The target is an HNH endonuclease, or possibly one domain of it.

Target sequence: MTPKKKDRITSIKNSSKKKKLENPDLSGFFRLMLEELSTIRMSMTGKAIHFPTVCNVCHILPKRLYKSVATCRDNIVFLHESEHTVFDMYLDRMEFDKLETEFPFVWKYAVKKVLDMESRGMIKERGRLIIEIIDRYDRRKD

Starting minibinder sequence: QEISPEDMEAYISSYEYLRKLIRRVEKFREEEEEGEGSEEEEREAEAEADYAEALREGLEARAREFGFADAEAFIEELERRLEERQ

All the structures and binding effects described here are computed predictions, not measurements.

## Trial 1: positions 57 and 58

The binder's second helix changes from E to M at position 57 and G to Y at position 58. The variant ranks far worse than the parent (the best design so far, here the starting one). In the parent, E57 rests on the target's F105, while G58 grazes target M44, T45 and G46. The variant has no reliable pose. A tyrosine may not fit where glycine sits so close, though either edit could be responsible.

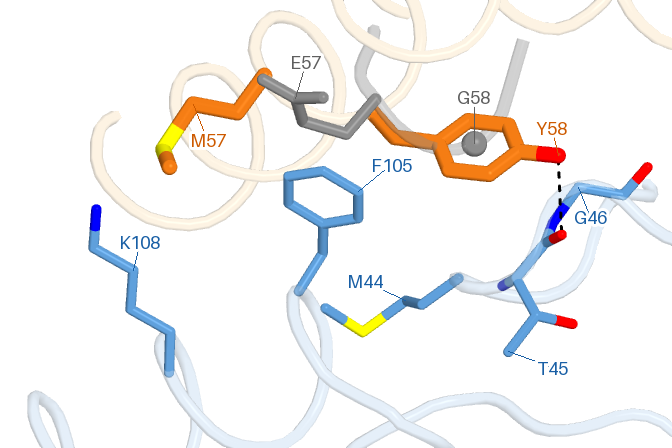
E to M at position 57 and G to Y at position 58 near target M44, T45, G46 and F105, with old side chains gray, new ones orange and target residues blue. In every panel, a dashed line is a polar contact in that particular model; a bond that most other predictions lack is treated as absent in the text.

## Trial 2: positions 43 and 59

With R to E at position 43 and L to F at position 59, predicted binding is much weaker. The parent's R43 lies against the target's R120, so reversing its charge looks attractive, yet the variant cannot be placed with confidence. Binder L59 touches target M42, and a rigid ring may fit there less well than leucine.

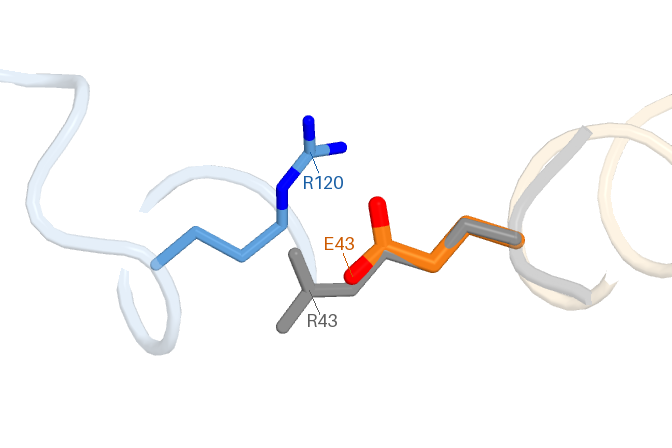
R to E at position 43 beside target R120, with the variant laid onto the parent's pose.

## Trial 3: positions 9 and 17

In the first helix, E to W at position 9 and Y to F at position 17 are together predicted to be very harmful. Binder E9 only brushes target R41, and W9 finds no lasting partner. F17 keeps the tyrosine's contacts with target T39 and I40. Elsewhere, binder E53 loses its salt bridge to target K108 and binder A54 reaches target Y109. These modest changes do not explain so large a drop.

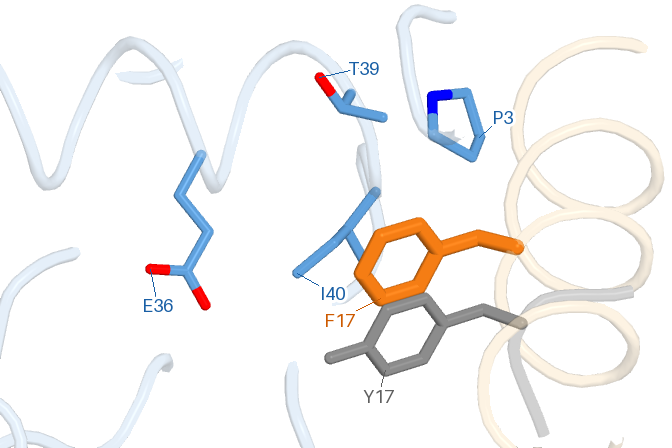
Y to F at position 17 near target E36, T39 and I40.

## Trial 4: positions 43 and 51

Pairing R to N at position 43 with Y to H at position 51 greatly reduces predicted binding, and no trustworthy pose emerges. The parent's Y51 nestles against the target's hydrophobic I40, M44 and F78, which smaller, more polar histidine probably covers poorly. Replacing binder R43, next to target R120, may also contribute.

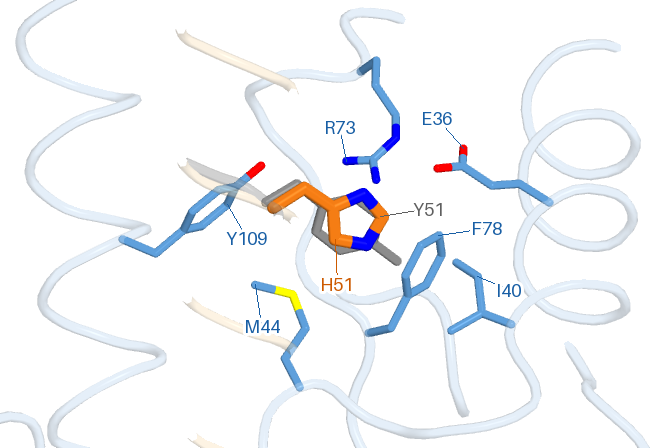
Y to H at position 51, laid onto the parent's pose, near target I40, M44 and F78.

## Trial 5: positions 61 and 62

The edits are A to D at position 61 and R to K at position 62. The variant underperforms badly in silico, and its placement is uncertain. In the parent, R62 hydrogen-bonds to the backbone of target T45 and leans on target G46, while A61 skims target T45. Lysine keeps the charge but lacks arginine's reach and flat, hydrogen-bonding tip. A new carboxylate beside this target loop could also be costly.

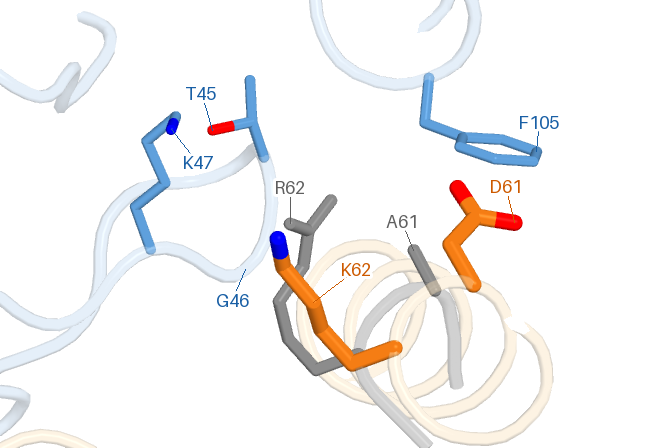
A to D at position 61 and R to K at position 62 near target T45, G46 and K47.

## Trial 6: positions 11 and 62

Y to W at position 11, with R to S at position 62, ranks far worse. The parent's Y11 sits against target M42 and A48 and hydrogen-bonds to the backbone of target G46. Tryptophan lacks the hydroxyl, and serine is probably too short to replace binder R62. With no dependable pose, a plausible inference is that both holds on the target loop suffer.

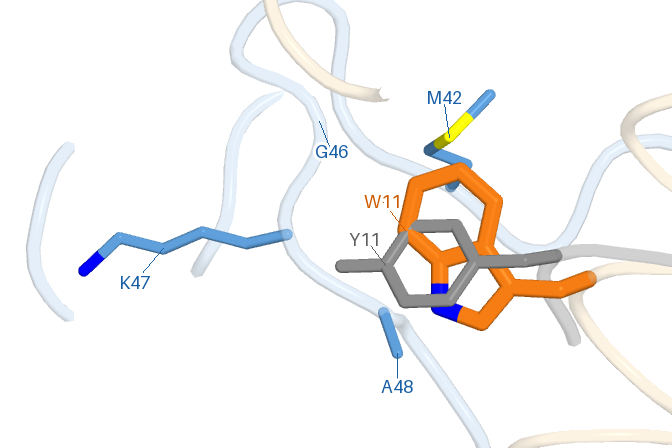
Y to W at position 11 near target M42, G46, K47 and A48.

## Trial 7: positions 6 and 14

Predicted binding is much weaker after E to S at position 6 and S to L at position 14, and the binding mode becomes unclear. Binder E6 is peripheral, just reaching target R41 and H50. Binder S14 lies close in, touching target M42 and hydrogen-bonding to the backbone of target I40. Leucine may be too bulky for that gap.

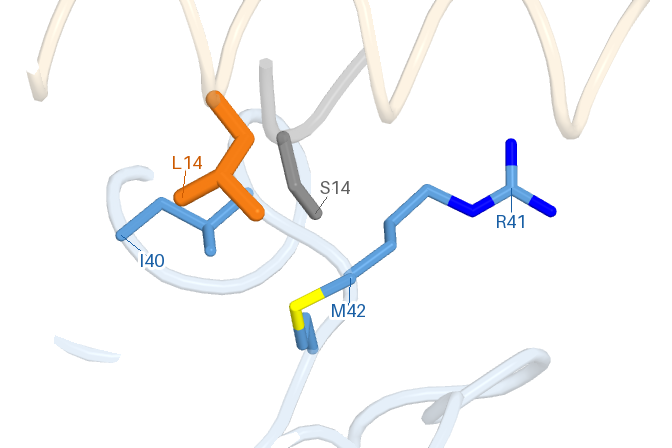
S to L at position 14 beside target I40, R41 and M42.

## Trial 8: positions 6 and 46

This variant, with E to L at position 6 and E to W at position 46, ranks worse. L6 settles against target H50, and W46 touches target K112 but cannot keep the glutamate's salt bridge to it. The binder shifts, gaining salt bridges to target D116 and K108 while binder D7 leaves target A48 and binder Y17 leaves target T39. The new contacts apparently do not repay the losses.

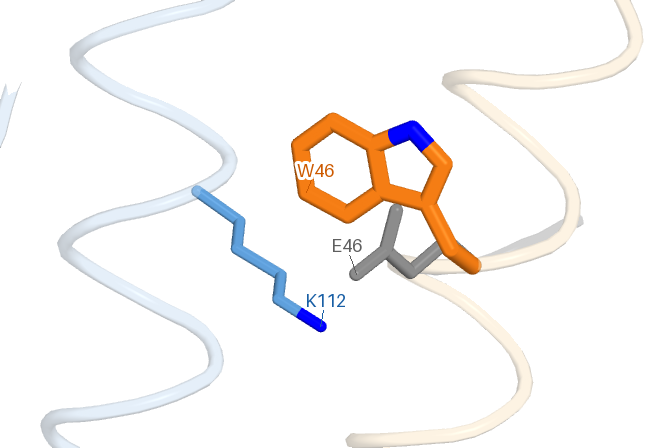
E to W at position 46 beside target K112, with the parent laid onto the new pose.

## Trial 9: positions 11 and 58

Combining Y to W at position 11 with G to N at position 58 is predicted to be very harmful, and yields no convincing pose. The binder gives up the hydroxyl that bonds to target G46 and adds a side chain facing the same loop. Each position has now appeared twice in much poorer variants, suggesting little room here, though neither is tested alone.

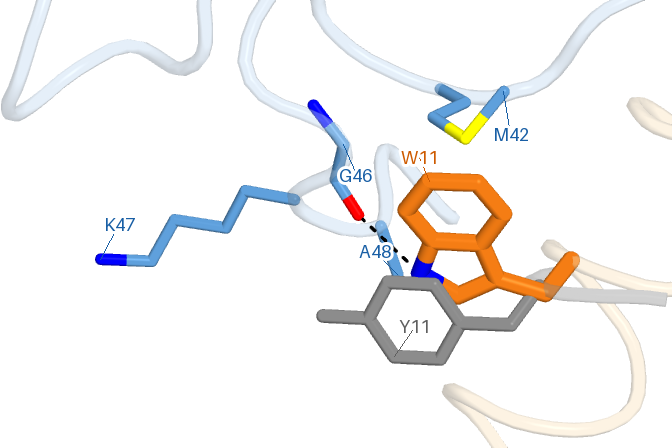
Y to W at position 11 beside target M42, G46 and A48.

## Trial 10: positions 9 and 57

With E to Q at position 9 and E to N at position 57, predicted binding is improved. Both edits are carried into the new parent. Q9 still only brushes target R41, and N57 still rests on target F105, where a short, neutral amide may suit the ring better than a carboxylate. Binder E6, Y11 and A54 gain contacts with target H50, K47 and Y109 respectively, although binder D7 loses its hydrogen bond to H50. The credit cannot be divided between the edits.

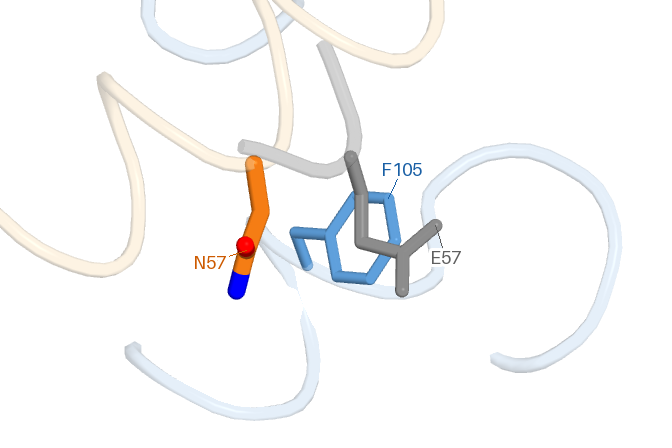
E to N at position 57 against target F105.

## Trial 11: positions 6 and 41

E to R at position 6 and E to V at position 41 greatly reduce predicted binding. R6 touches target H50 as the glutamate does, and binder position 41 has no stable target contact before or after. Yet the pose moves, and binder Y11 loses its bond to the backbone of target G46. Valine's poor helix-forming tendency might matter, but the edited contacts give no clear cause.

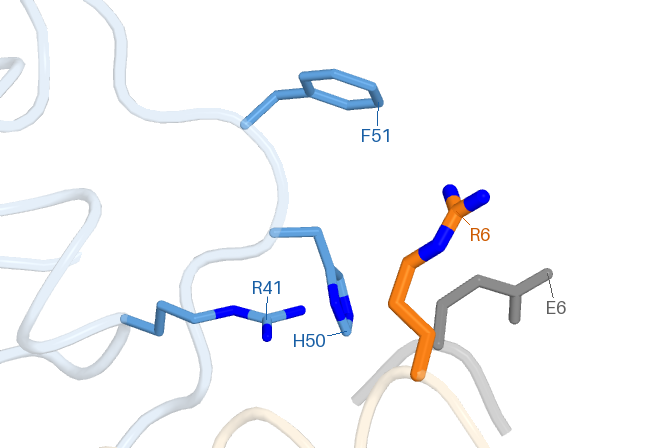
E to R at position 6 near target R41 and H50.

## Trial 12: positions 41 and 44

A variant with E to K at position 41 and E to M at position 44 underperforms the parent in silico. Neither position holds on to the target in either design. Binder Y11 slips off target K47, while binder D7 regains its bond to target H50. The contacts leave the result unexplained.

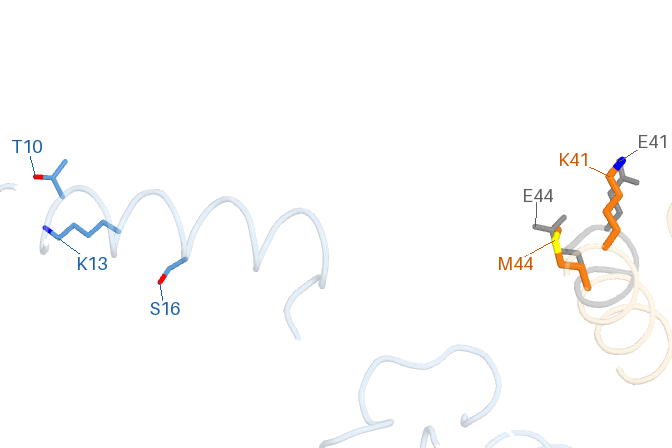
E to K at position 41 and E to M at position 44, shown with target T10, K13 and S16.

## Trial 13: positions 51 and 54

Y to F at position 51 and A to L at position 54 make predicted binding stronger, and the variant becomes the parent. F51 keeps the contacts with target I40, M44 and F78 and adds R73 and Y109. Whereas A54 touches only target Y109, L54 also reaches M44, F105 and V106. The pair probably fills this largely hydrophobic patch more completely, though their separate shares are unknown. On the first helix, binder S13 gains a hydrogen bond to the backbone of target T39.

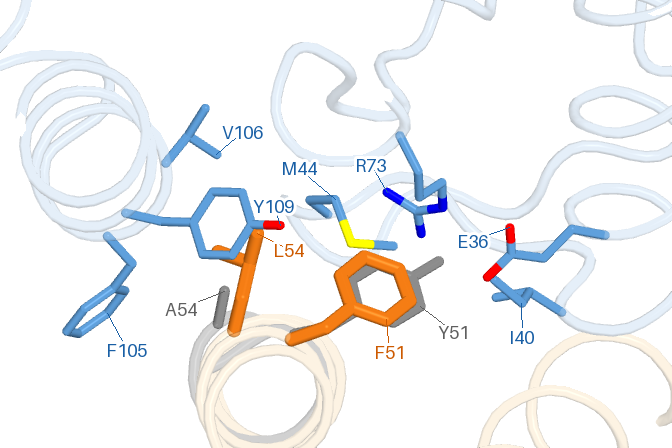
Y to F at position 51 and A to L at position 54 among target I40, M44, R73, F105, V106 and Y109.

## Trial 14: positions 51 and 62

Changing F to M at position 51 and R to M at position 62 ranks far worse, leaving no credible pose. Methionine is hydrophobic but lacks the broad ring that binder F51 lays against target I40, M44 and F78. Nor can it donate the hydrogen bond that binder R62 now makes to the backbone of target G46. Either loss could account for the drop.

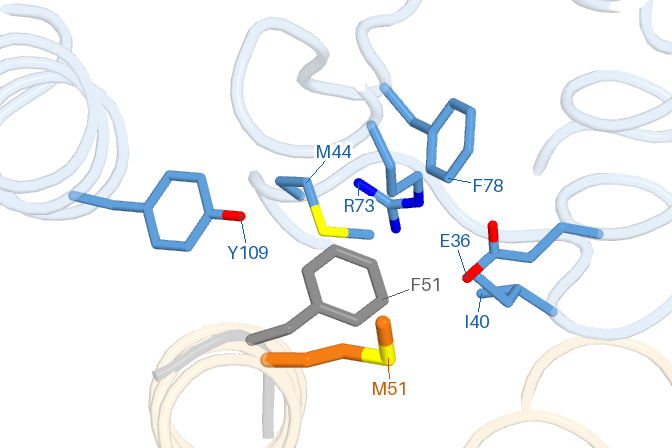
F to M at position 51, laid onto the parent's pose, near target I40, M44, F78 and Y109.

## Trial 15: positions 13 and 17

S to Q at position 13 with Y to I at position 17 is predicted to be very harmful. Q13 reaches further than serine, adding hydrogen bonds to target R41 and the backbone of target S38. I17 still touches target T39 and I40 but loses target E36, which this parent's Y17 both touches and hydrogen-bonds to. Extra hydrogen bonds evidently do not guarantee a better rank, and the missing tyrosine may matter more.

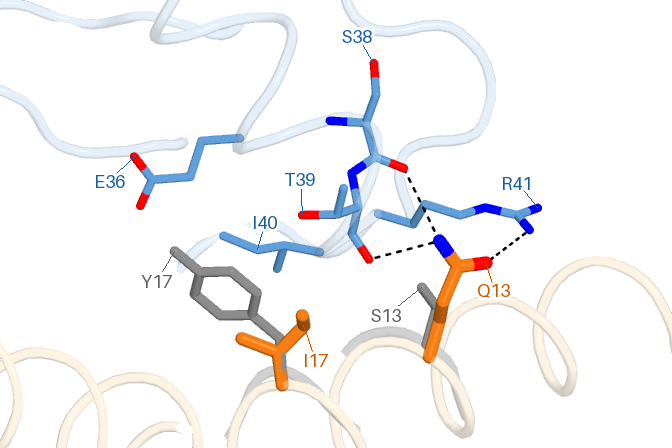
S to Q at position 13 and Y to I at position 17 near target E36, S38, T39, I40 and R41.

## Trial 16: positions 6 and 17

After E to S at position 6 and Y to D at position 17, predicted binding is greatly reduced. S6 hydrogen-bonds to target H50 through its backbone, but D17 retains only target T39 and may be repelled by target E36. The binder shifts, pulling its A10 and S13 off target R41. Together, the F, I and D variants suggest that position 17 benefits from both ring and hydroxyl, although each carries a second edit.

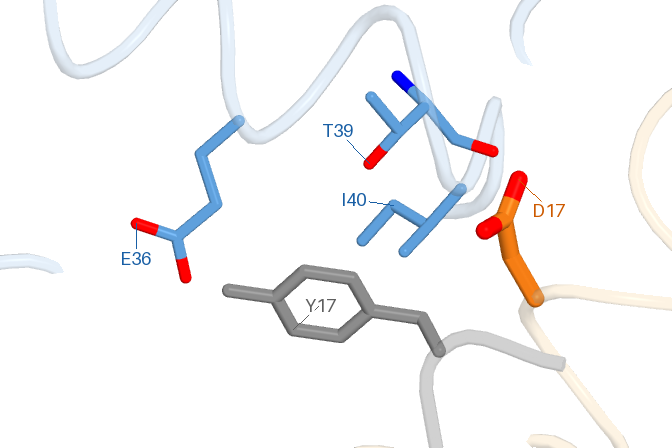
Y to D at position 17 near target E36, T39 and I40.

## Trial 17: positions 10 and 57

The variant with A to H at position 10 and N to V at position 57 ranks far worse and has no well-defined pose. Binder A10 sits against target R41, where histidine may be too large. Valine is unfavorable in helices, and, like methionine earlier, it puts a nonpolar side chain beside target F105 without evident benefit.

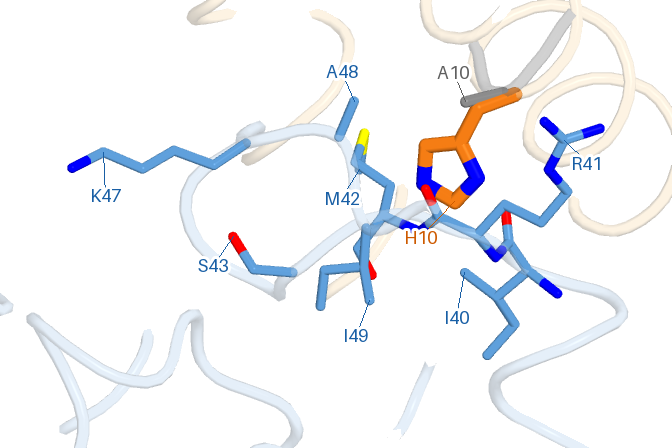
A to H at position 10, laid onto the parent's pose, near target R41, M42 and A48.

## Trial 18: positions 6 and 14

With E to R at position 6 and S to A at position 14, predicted binding is essentially unchanged, and the parent is kept. R6 rests on target H50, which E6 only grazes. A14 preserves the contacts with target I40 and M42, including the backbone-to-backbone hydrogen bond with I40. Small size therefore seems more important here than the hydroxyl. The result also casts suspicion on binder V41 rather than R6 in trial 11, though the parents differ.

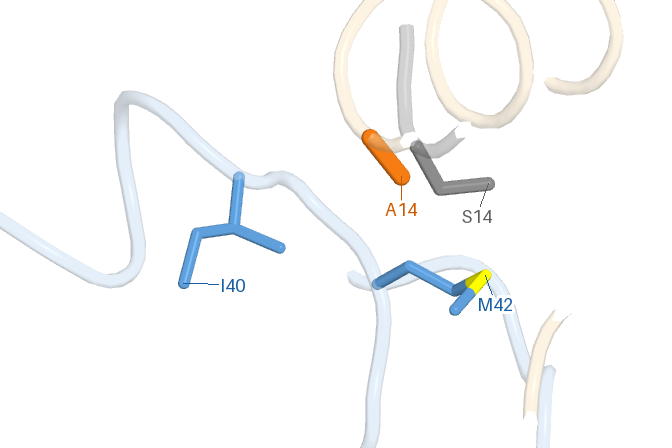
S to A at position 14 against target I40 and M42.

## What the target wants from a binder

The best design comes from trial 13 and ranks far better than the start, with a confidently predicted interface. It carries E to Q at position 9, Y to F at position 51, A to L at position 54 and E to N at position 57.

Final sequence: QEISPEDMQAYISSYEYLRKLIRRVEKFREEEEEGEGSEEEEREAEAEADFAELLRNGLEARAREFGFADAEAFIEELERRLEERQ

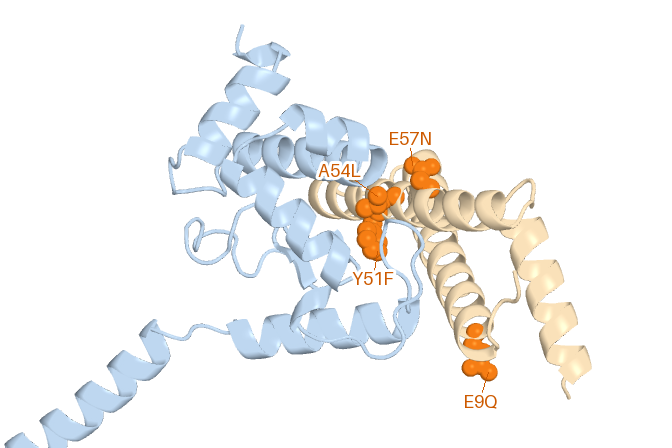
The final complex, with the target pale blue, the binder pale orange and side chains that differ from the start as orange spheres.

Because the edits come in pairs, preferences at single positions remain inferences. On the binder's second helix, the predictions favor phenylalanine at 51 and leucine at 54, covering the target's I40, M44, F78, F105, V106 and Y109. At the edges, they favor asparagine at 57 beside target F105. Binder D50 forms salt bridges with target K112 and K113, but is never varied.

Around the target's loop from R41 to A48, the predictions favor keeping binder Y11 and R62, which both hydrogen-bond to the backbone of target G46. They also favor binder Y17 against target E36, T39 and I40, and small residues where the chains approach closely: alanine at binder position 10, serine or alanine at 14, and glycine at 58.

The predictions argue against crowding those tight positions, replacing Y11, Y17 or R62 even with similar residues, or putting histidine or methionine at 51. They give no support to changing binder R43 simply because it lies near target R120.